# Shaping a minibinder against a C40 family peptidase

The target, a C40 family peptidase from Paenibacillus larvae: TSKDVTLSAKKSNKSAGKQHTEKPADKQVKPATSKDVTSTDKKSIVSKATRQIGVPYLWGGTSPNGFDCSGLVTYIFKQQGINLPRTSSGMYGVGTSVSNPEQGDLVFFADGGKVFHVGIYVGGNQFISATDDGVKIDSLGNRYWNKFYIGAKKVI

The starting minibinder, 93 residues long: MSKAEKLAKKALKSAEKLVASKNNKKLKNYYGKKTKKLVKELGKYATVDQIYKFGNELTKILKKSKDISLVAIMILQEELMEHVEERKKEEAQ

In silico complex, binder last:
Amino acid sequence: TSKDVTLSAKKSNKSAGKQHTEKPADKQVKPATSKDVTSTDKKSIVSKATRQIGVPYLWGGTSPNGFDCSGLVTYIFKQQGINLPRTSSGMYGVGTSVSNPEQGDLVFFADGGKVFHVGIYVGGNQFISATDDGVKIDSLGNRYWNKFYIGAKKVI
Amino acid sequence: MSKAEKLAKKALKSAEKLVASKNNKKLKNYYGKKTKKLVKELGKYATVDQIYKFGNELTKILKKSKDISLVAIMILQEELMEHVEERKKEEAQ
Repeated sequence: TSKDVTLSAKKSNKSAGKQHTEKPADKQVKPATSKDVTSTDKKSIVSKATRQIGVPYLWGGTSPNGFDCSGLVTYIFKQQGINLPRTSSGMYGVGTSVSNPEQGDLVFFADGGKVFHVGIYVGGNQFISATDDGVKIDSLGNRYWNKFYIGAKKVI
Repeated sequence: MSKAEKLAKKALKSAEKLVASKNNKKLKNYYGKKTKKLVKELGKYATVDQIYKFGNELTKILKKSKDISLVAIMILQEELMEHVEERKKEEAQ
């Protein structure tokens, strides 16, 4: 269920008053608390990706000894039991397109219809990816990345 | 040298010229097409090990250059990984 992020007006407002549109008790089909599990999975993905910041770039790499862009993504998502295609182009072919990425969504970059890079969205218009400078945080608002950005996919 | 090694050498030289083309559109187009064609041919003949060796050499070229034209190299790296994945599936059968 969504967090009730109370917007403080200046003074004491009573309740937020906003309805959470998702019925909290609609019982996701997953074996346990599927909503809580999904939120924990997204936080876990972001946390795991963040721990890899600074790992050097290694073409073909899929471990903390070195990553390429899709290698990082496969490594992180495999720890959550999710097997993604090995290449960024393959990853772009799965999942559900989303206009507004959320934490844990994949963000994709292409030139001339050719996908060349993929990262993990971490909120705040930012993503983590393995670049030739290593694993780092970048912004979708950065001139370079914005030029090549083609969209996001929800894969969990 | 094997055919794959000859192709890799030609492709690397072409990739270096692609990066050296900087903002020259004619040269970028020429070497971009040349390198792409050579990488496709390399994928037909190279073993998985030869593809990894070539991909690591492309990474060195990428690290030497700091301009936006490196996207062409990154696209080639993705194409090479597709070749690797195809070969792995064939070997696992």

All complexes here were modelled, so structures and binding outcomes alike are predictions, not measurements.

The binder lay across the site mainly through helix 4, supported by helix 3. On the target, one loop presented Y57, L58, W59 and G60, while F116, H117, Y144 and F148 offered a largely aromatic surface. The target's polar features included the stretch from R86 to S89 and the charged K114 and D132.

Each mutant was made from, and compared with, the best design so far, called the parent. All changes were in the binder.

## Helix 4 and the target's aromatic residues

The first mutant, Q77I+M81W, replaced a glutamine that lay against target W59 and made a backbone hydrogen bond to it, and a methionine that touched target W59, R86 and T87. It was far inferior by the score. No reliable binding pose emerged. Isoleucine, branched at its beta carbon, may have suited the helix poorly, or tryptophan may have been too bulky.

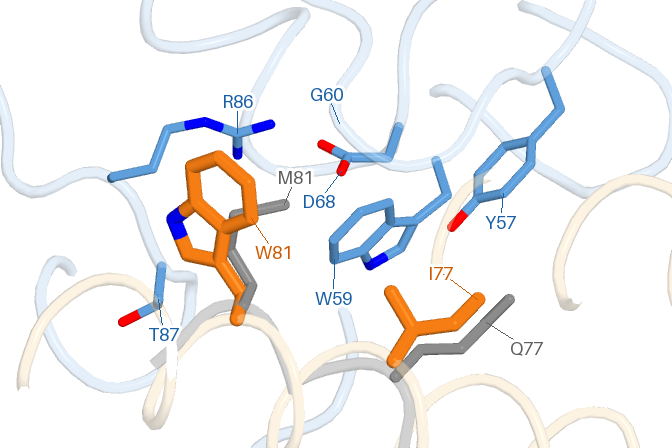
Q77I+M81W near target Y57, W59, R86 and T87, with old side chains in gray, new ones in orange and target residues in blue. Here and below, any dashes link polar atoms that lie close in one sampled model; the text follows the consensus of the predictions, so the two can differ.

Q77N shortened that same glutamine beside target W59 by one carbon. This was expected to reduce affinity. The asparagine still touched W59 and formed hydrogen bonds to target D68 and the G60 backbone, but binder Y52 and M81 both lost their packing on W59. Contacts gained here and elsewhere apparently did not repay that disruption.

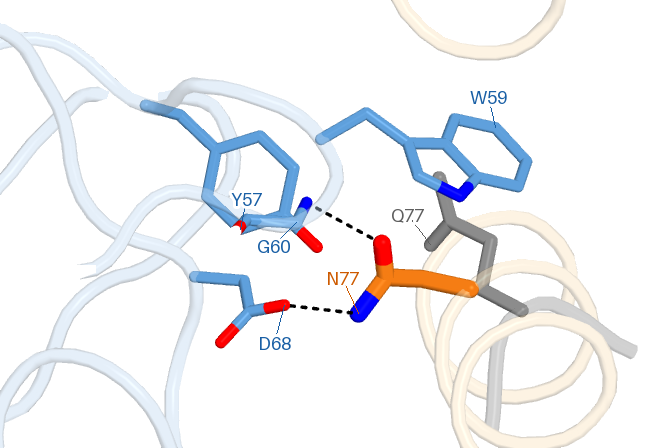
Q77N with target Y57, W59, G60 and D68.

V71S+L80H changed a valine nestled among target D111, F116, Y144 and F148, and a leucine resting on target W59. The mutant was inferior by the score. Histidine kept the W59 contact, whereas serine packed only against F116 and made a backbone hydrogen bond to Y144. A small polar residue probably filled this aromatic patch poorly, although neither change was tested alone.

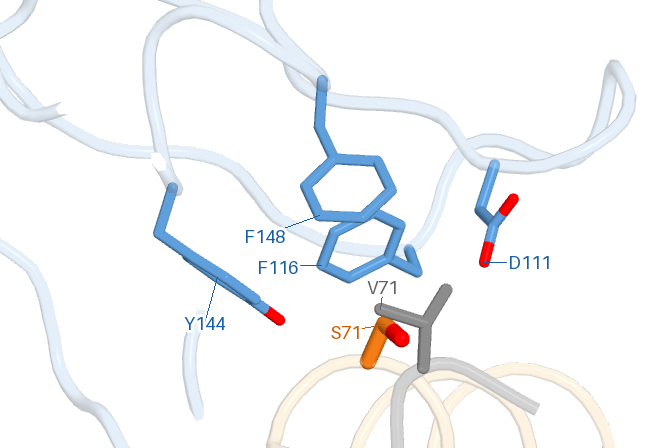
V71S among target D111, F116, Y144 and F148.

## Around target D132 and the W59 loop

L70K put lysine in place of a helix 4 leucine that had no consistent contact with the target. It was expected to enhance affinity greatly and became the parent. The lysine only grazed target D132 and Y144, but the pose shifted: binder K63 formed a salt bridge with D132, and binder E78 gained packing on target S88 and a hydrogen bond to the S89 backbone. The benefit may therefore have come from reseating the binder.

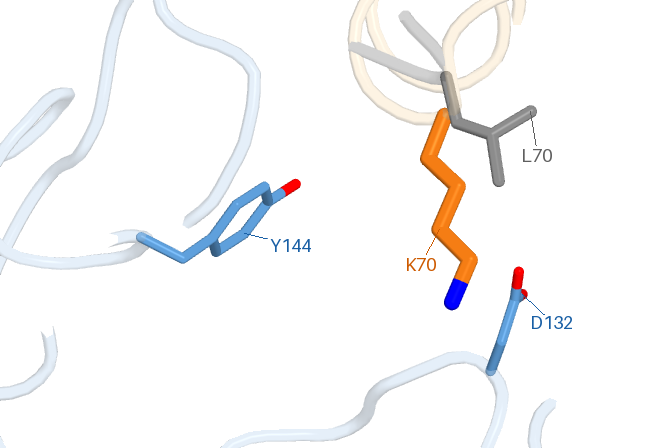
L70K beside target D132 and Y144.

N56Q+V84A lengthened a helix 3 asparagine that scarcely reached target W59 and trimmed a helix 4 valine with no regular target partner. The pair was superior by the score and was carried forward. Binder Q56 lay against target L58 and hydrogen-bonded to the W59 backbone, while A84 stayed out of contact and the K63 salt bridge disappeared. Glutamine's reach may have helped, but so may alanine's preference for helices.

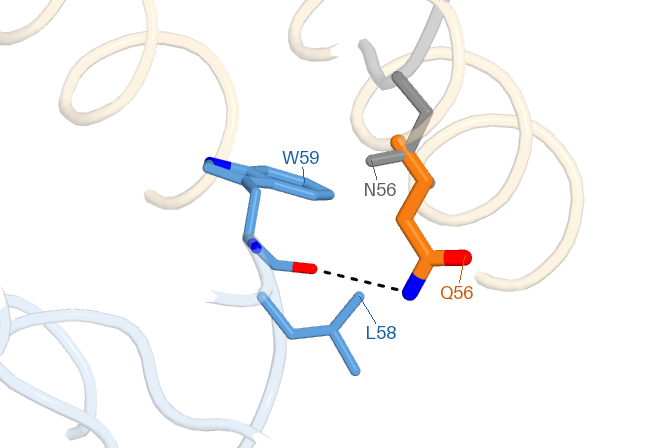
N56Q beside target L58 and W59.

T59E+K70Y altered two lightly engaged residues, the threonine brushing target Y57 and W59 and the lysine brushing target D132 and Y144. The changes were expected to reduce affinity. Glutamate remained peripheral, while tyrosine rested on D132 and hydrogen-bonded to its backbone. Binder K63 regained its salt bridge, but binder M74 lost its packing on target H117, so accommodating the ring may have cost a more useful contact.

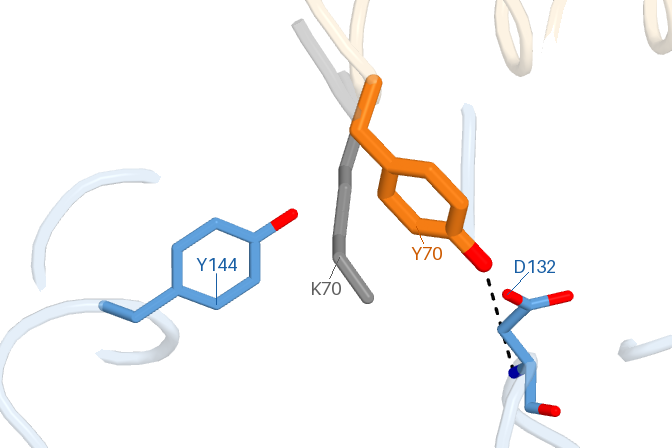
K70Y with target D132 and Y144.

## The target's serine pair

E78K reversed the charge of a helix 4 glutamate that hydrogen-bonded to both the side chains and the backbone of target S88 and S89. It was inferior by the score. Lysine merely skimmed those serines and target V115, and the salt bridge to target K114 passed from binder E82 to E79. A carboxylate accepts hydrogen bonds from hydroxyls and backbone NH groups, which lysine's amine cannot do, and this likely explained the loss.

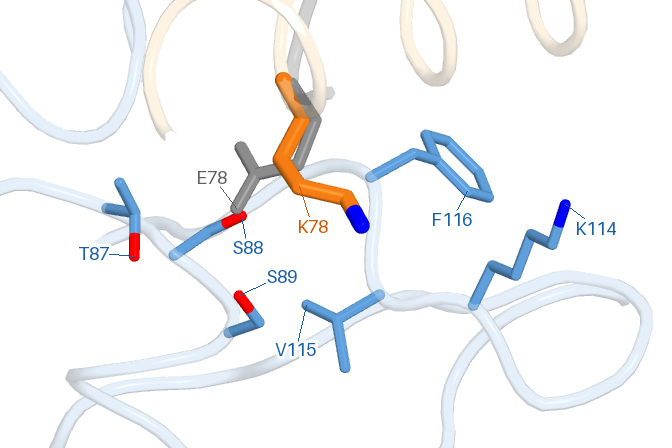
E78K near target S88, S89, K114 and V115.

I51A+E82S shrank a helix 3 isoleucine in marginal contact with target W59, and a glutamate that touched target T87, hydrogen-bonded to S89 and paired with K114. A large reduction in affinity was expected. Serine retained only the S89 bond, and binder Q56 and Q77 both lost their hydrogen bonds to W59. Alanine might have loosened the binder's internal packing, but the two effects could not be separated.

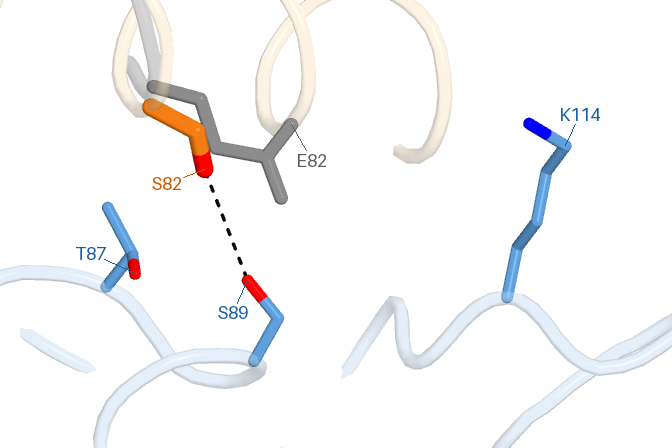
E82S with target T87, S89 and K114.

## The flanks of the interface

K63Y+D67Y replaced a helix 3 lysine lying against target D132 and a loop aspartate without a stable target contact. This mutant was superior by the score and became the parent. Binder Y63 also rested on D132, Y67 remained unengaged, and E78 regained packing on target K114. These modest differences did not clearly explain the gain.

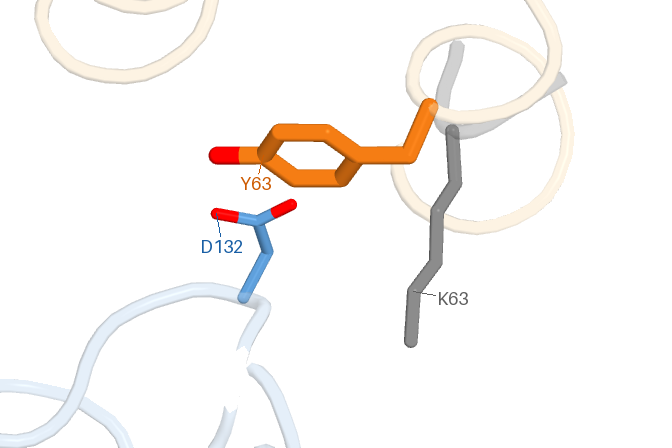
K63Y beside target D132.

Q56V+I75M changed the glutamine that touched target L58 and W59 and bonded to the W59 backbone, along with a helix 4 isoleucine against target K114 and F116. Predicted affinity was about the same, and the parent was kept. Methionine preserved both of its partners, while valine lost the hydrogen bond and most of the contact. Either that bond mattered little or methionine compensated.

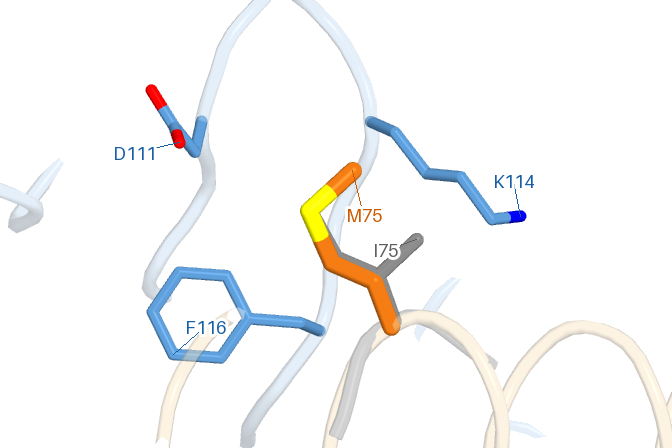
I75M near target D111, K114 and F116.

K70M removed a lysine that, in this parent, formed a salt bridge with target D132. The mutant was comparable by the score and was not adopted. Methionine packed against D132 instead, suggesting that positive charge was not essential here despite the earlier gain from L70K.

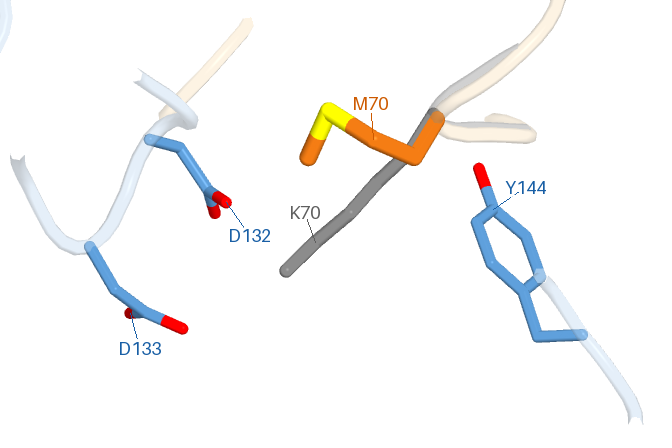
K70M with target D132, D133 and Y144.

## Along the binding face of helix 4

Q77N+M81L changed the glutamine, by now hydrogen-bonded to target Y57 as well as W59, and the methionine spanning target W59, R86 and T87. Affinity was expected to stay about level, so the parent remained. Both replacements reproduced the old contacts. Since Q77N alone had been unfavorable earlier, its effect seemed to depend on the accompanying leucine or the intervening changes.

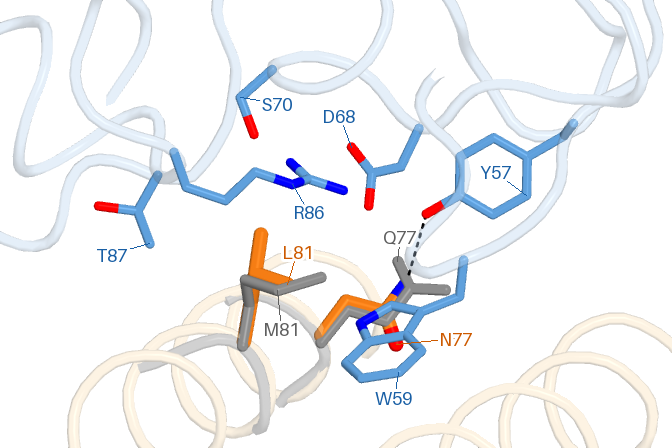
Q77N+M81L near target Y57, W59, R86 and T87, with the old binder laid onto the new pose.

Y63N+Q77W exchanged the tyrosine resting on target D132 and the glutamine bonded to target Y57 and W59. The result was inferior by the score. Asparagine hardly reached D132. Tryptophan packed against both target rings and kept the backbone bond to W59, but the Y57 hydrogen bond was gone, as was binder Q56's packing on W59. Either change could have been responsible.

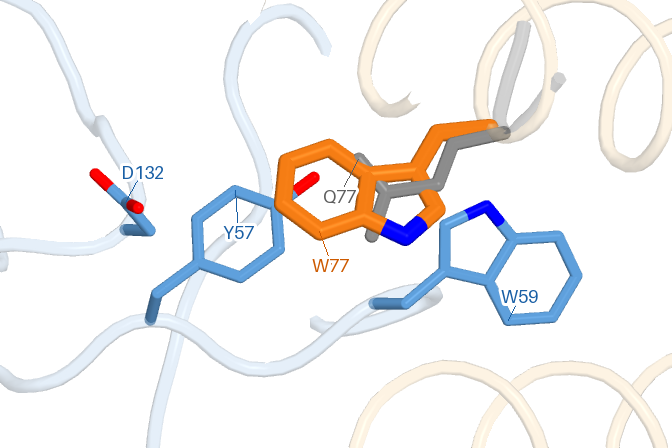
Q77W near target Y57, W59 and D132, with the old binder superimposed on the new pose.

M74Y+M81Y replaced two methionines, the first against target F116 and H117, the second against target W59, R86 and T87. It was expected to reduce affinity sharply. Binder Y74 lost H117 and hydrogen-bonded to target D132, while Y81 added contact with target G60 and a bond to R86. Binder Y52 and Q56 each lost some packing on the W59 loop. Rigid rings probably fitted less well than flexible methionines, despite the extra hydrogen bonds.

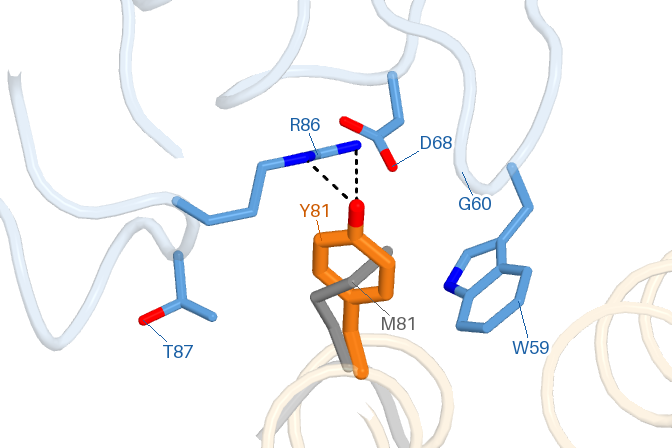
M81Y among target W59, G60, D68, R86 and T87.

I51L+E82K revisited the isoleucine at the edge of target W59 and the glutamate engaging target T87, S89 and K114. By the score it roughly matched the parent, which was retained. Leucine stayed peripheral, and lysine gave up the hydrogen bond and salt bridge. Those interactions thus appeared dispensable, hinting that I51A+E82S had suffered from the alanine or from serine specifically.

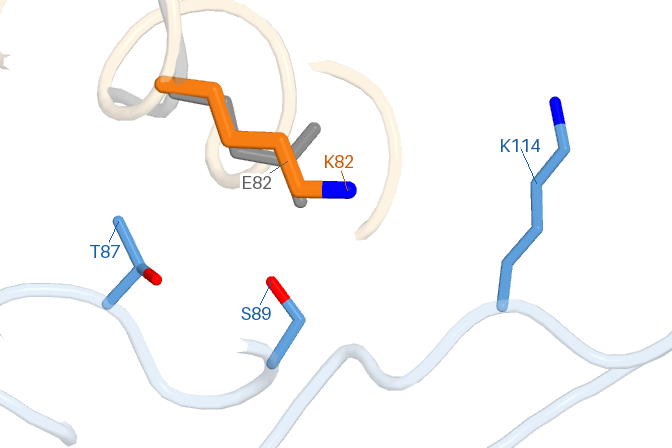
E82K beside target T87, S89 and K114.

Q77V+L80Q changed two residues lying against target W59, the glutamine also hydrogen-bonding to it and to target Y57. The mutant was far inferior by the score, and it could not be placed on the target with confidence. As with Q77I+M81W, a beta-branched residue at binder position 77 was a plausible cause, though losing the hydrophobic leucine could also have mattered.

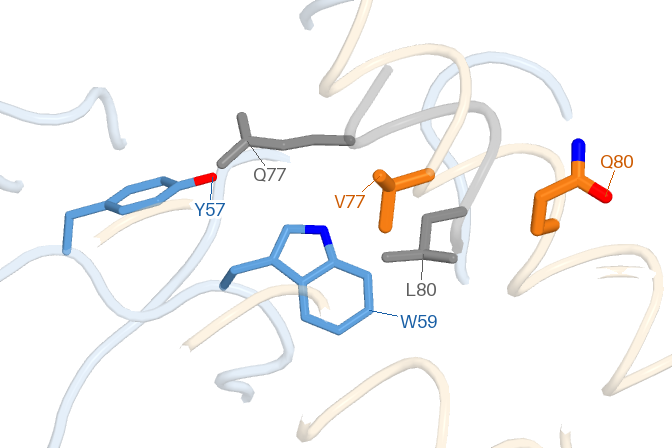
Q77V+L80Q near target Y57 and W59, with the mutant laid onto the parent's pose.

## What the target wants from a binder

The best design carried N56Q+K63Y+D67Y+L70K+V84A and was far superior to the start by the score, with a confidently predicted interface.

Its sequence: MSKAEKLAKKALKSAEKLVASKNNKKLKNYYGKKTKKLVKELGKYATVDQIYKFGQELTKILYKSKYISKVAIMILQEELMEHAEERKKEEAQ

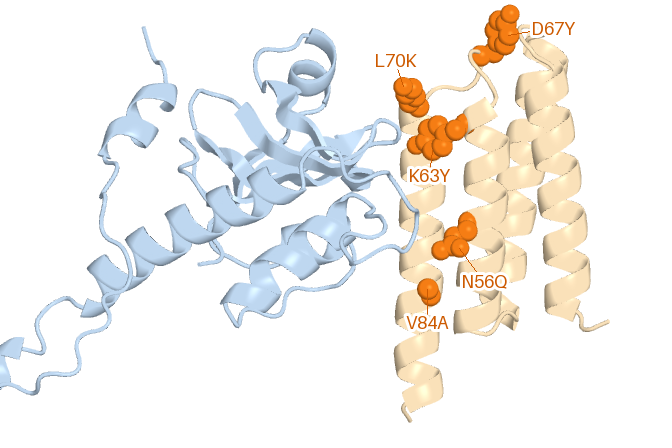
The whole final complex, with the target in pale blue, the binder in pale orange and side chains that differ from the start as orange spheres.

The predictions favored a helix with moderately sized hydrophobic side chains: binder V71, M74 and I75 around target F116, and binder L80 and M81 against target W59. They also favored an amide at binder position 77, most dependably glutamine, for target Y57 and W59, and glutamate at 78 to accept hydrogen bonds from target S88 and S89.

Around this core, lysine at binder position 70 gave the one large gain, though methionine later served about equally well. Q56 with A84, and Y63 with Y67, helped as pairs. In paired changes, the binder also tolerated valine at 56, methionine at 75, leucine at 81 and lysine at 82.

The predictions argued directly against lysine at 78. With less certainty, because the changes came in pairs, they disfavored beta-branched residues at 77, aromatic rings at 70, 74, 77 or 81, serine at 71, and shrinking 51 and 82 together. Preserving the fit around target W59, F116 and H117 generally appeared more valuable than adding hydrogen bonds.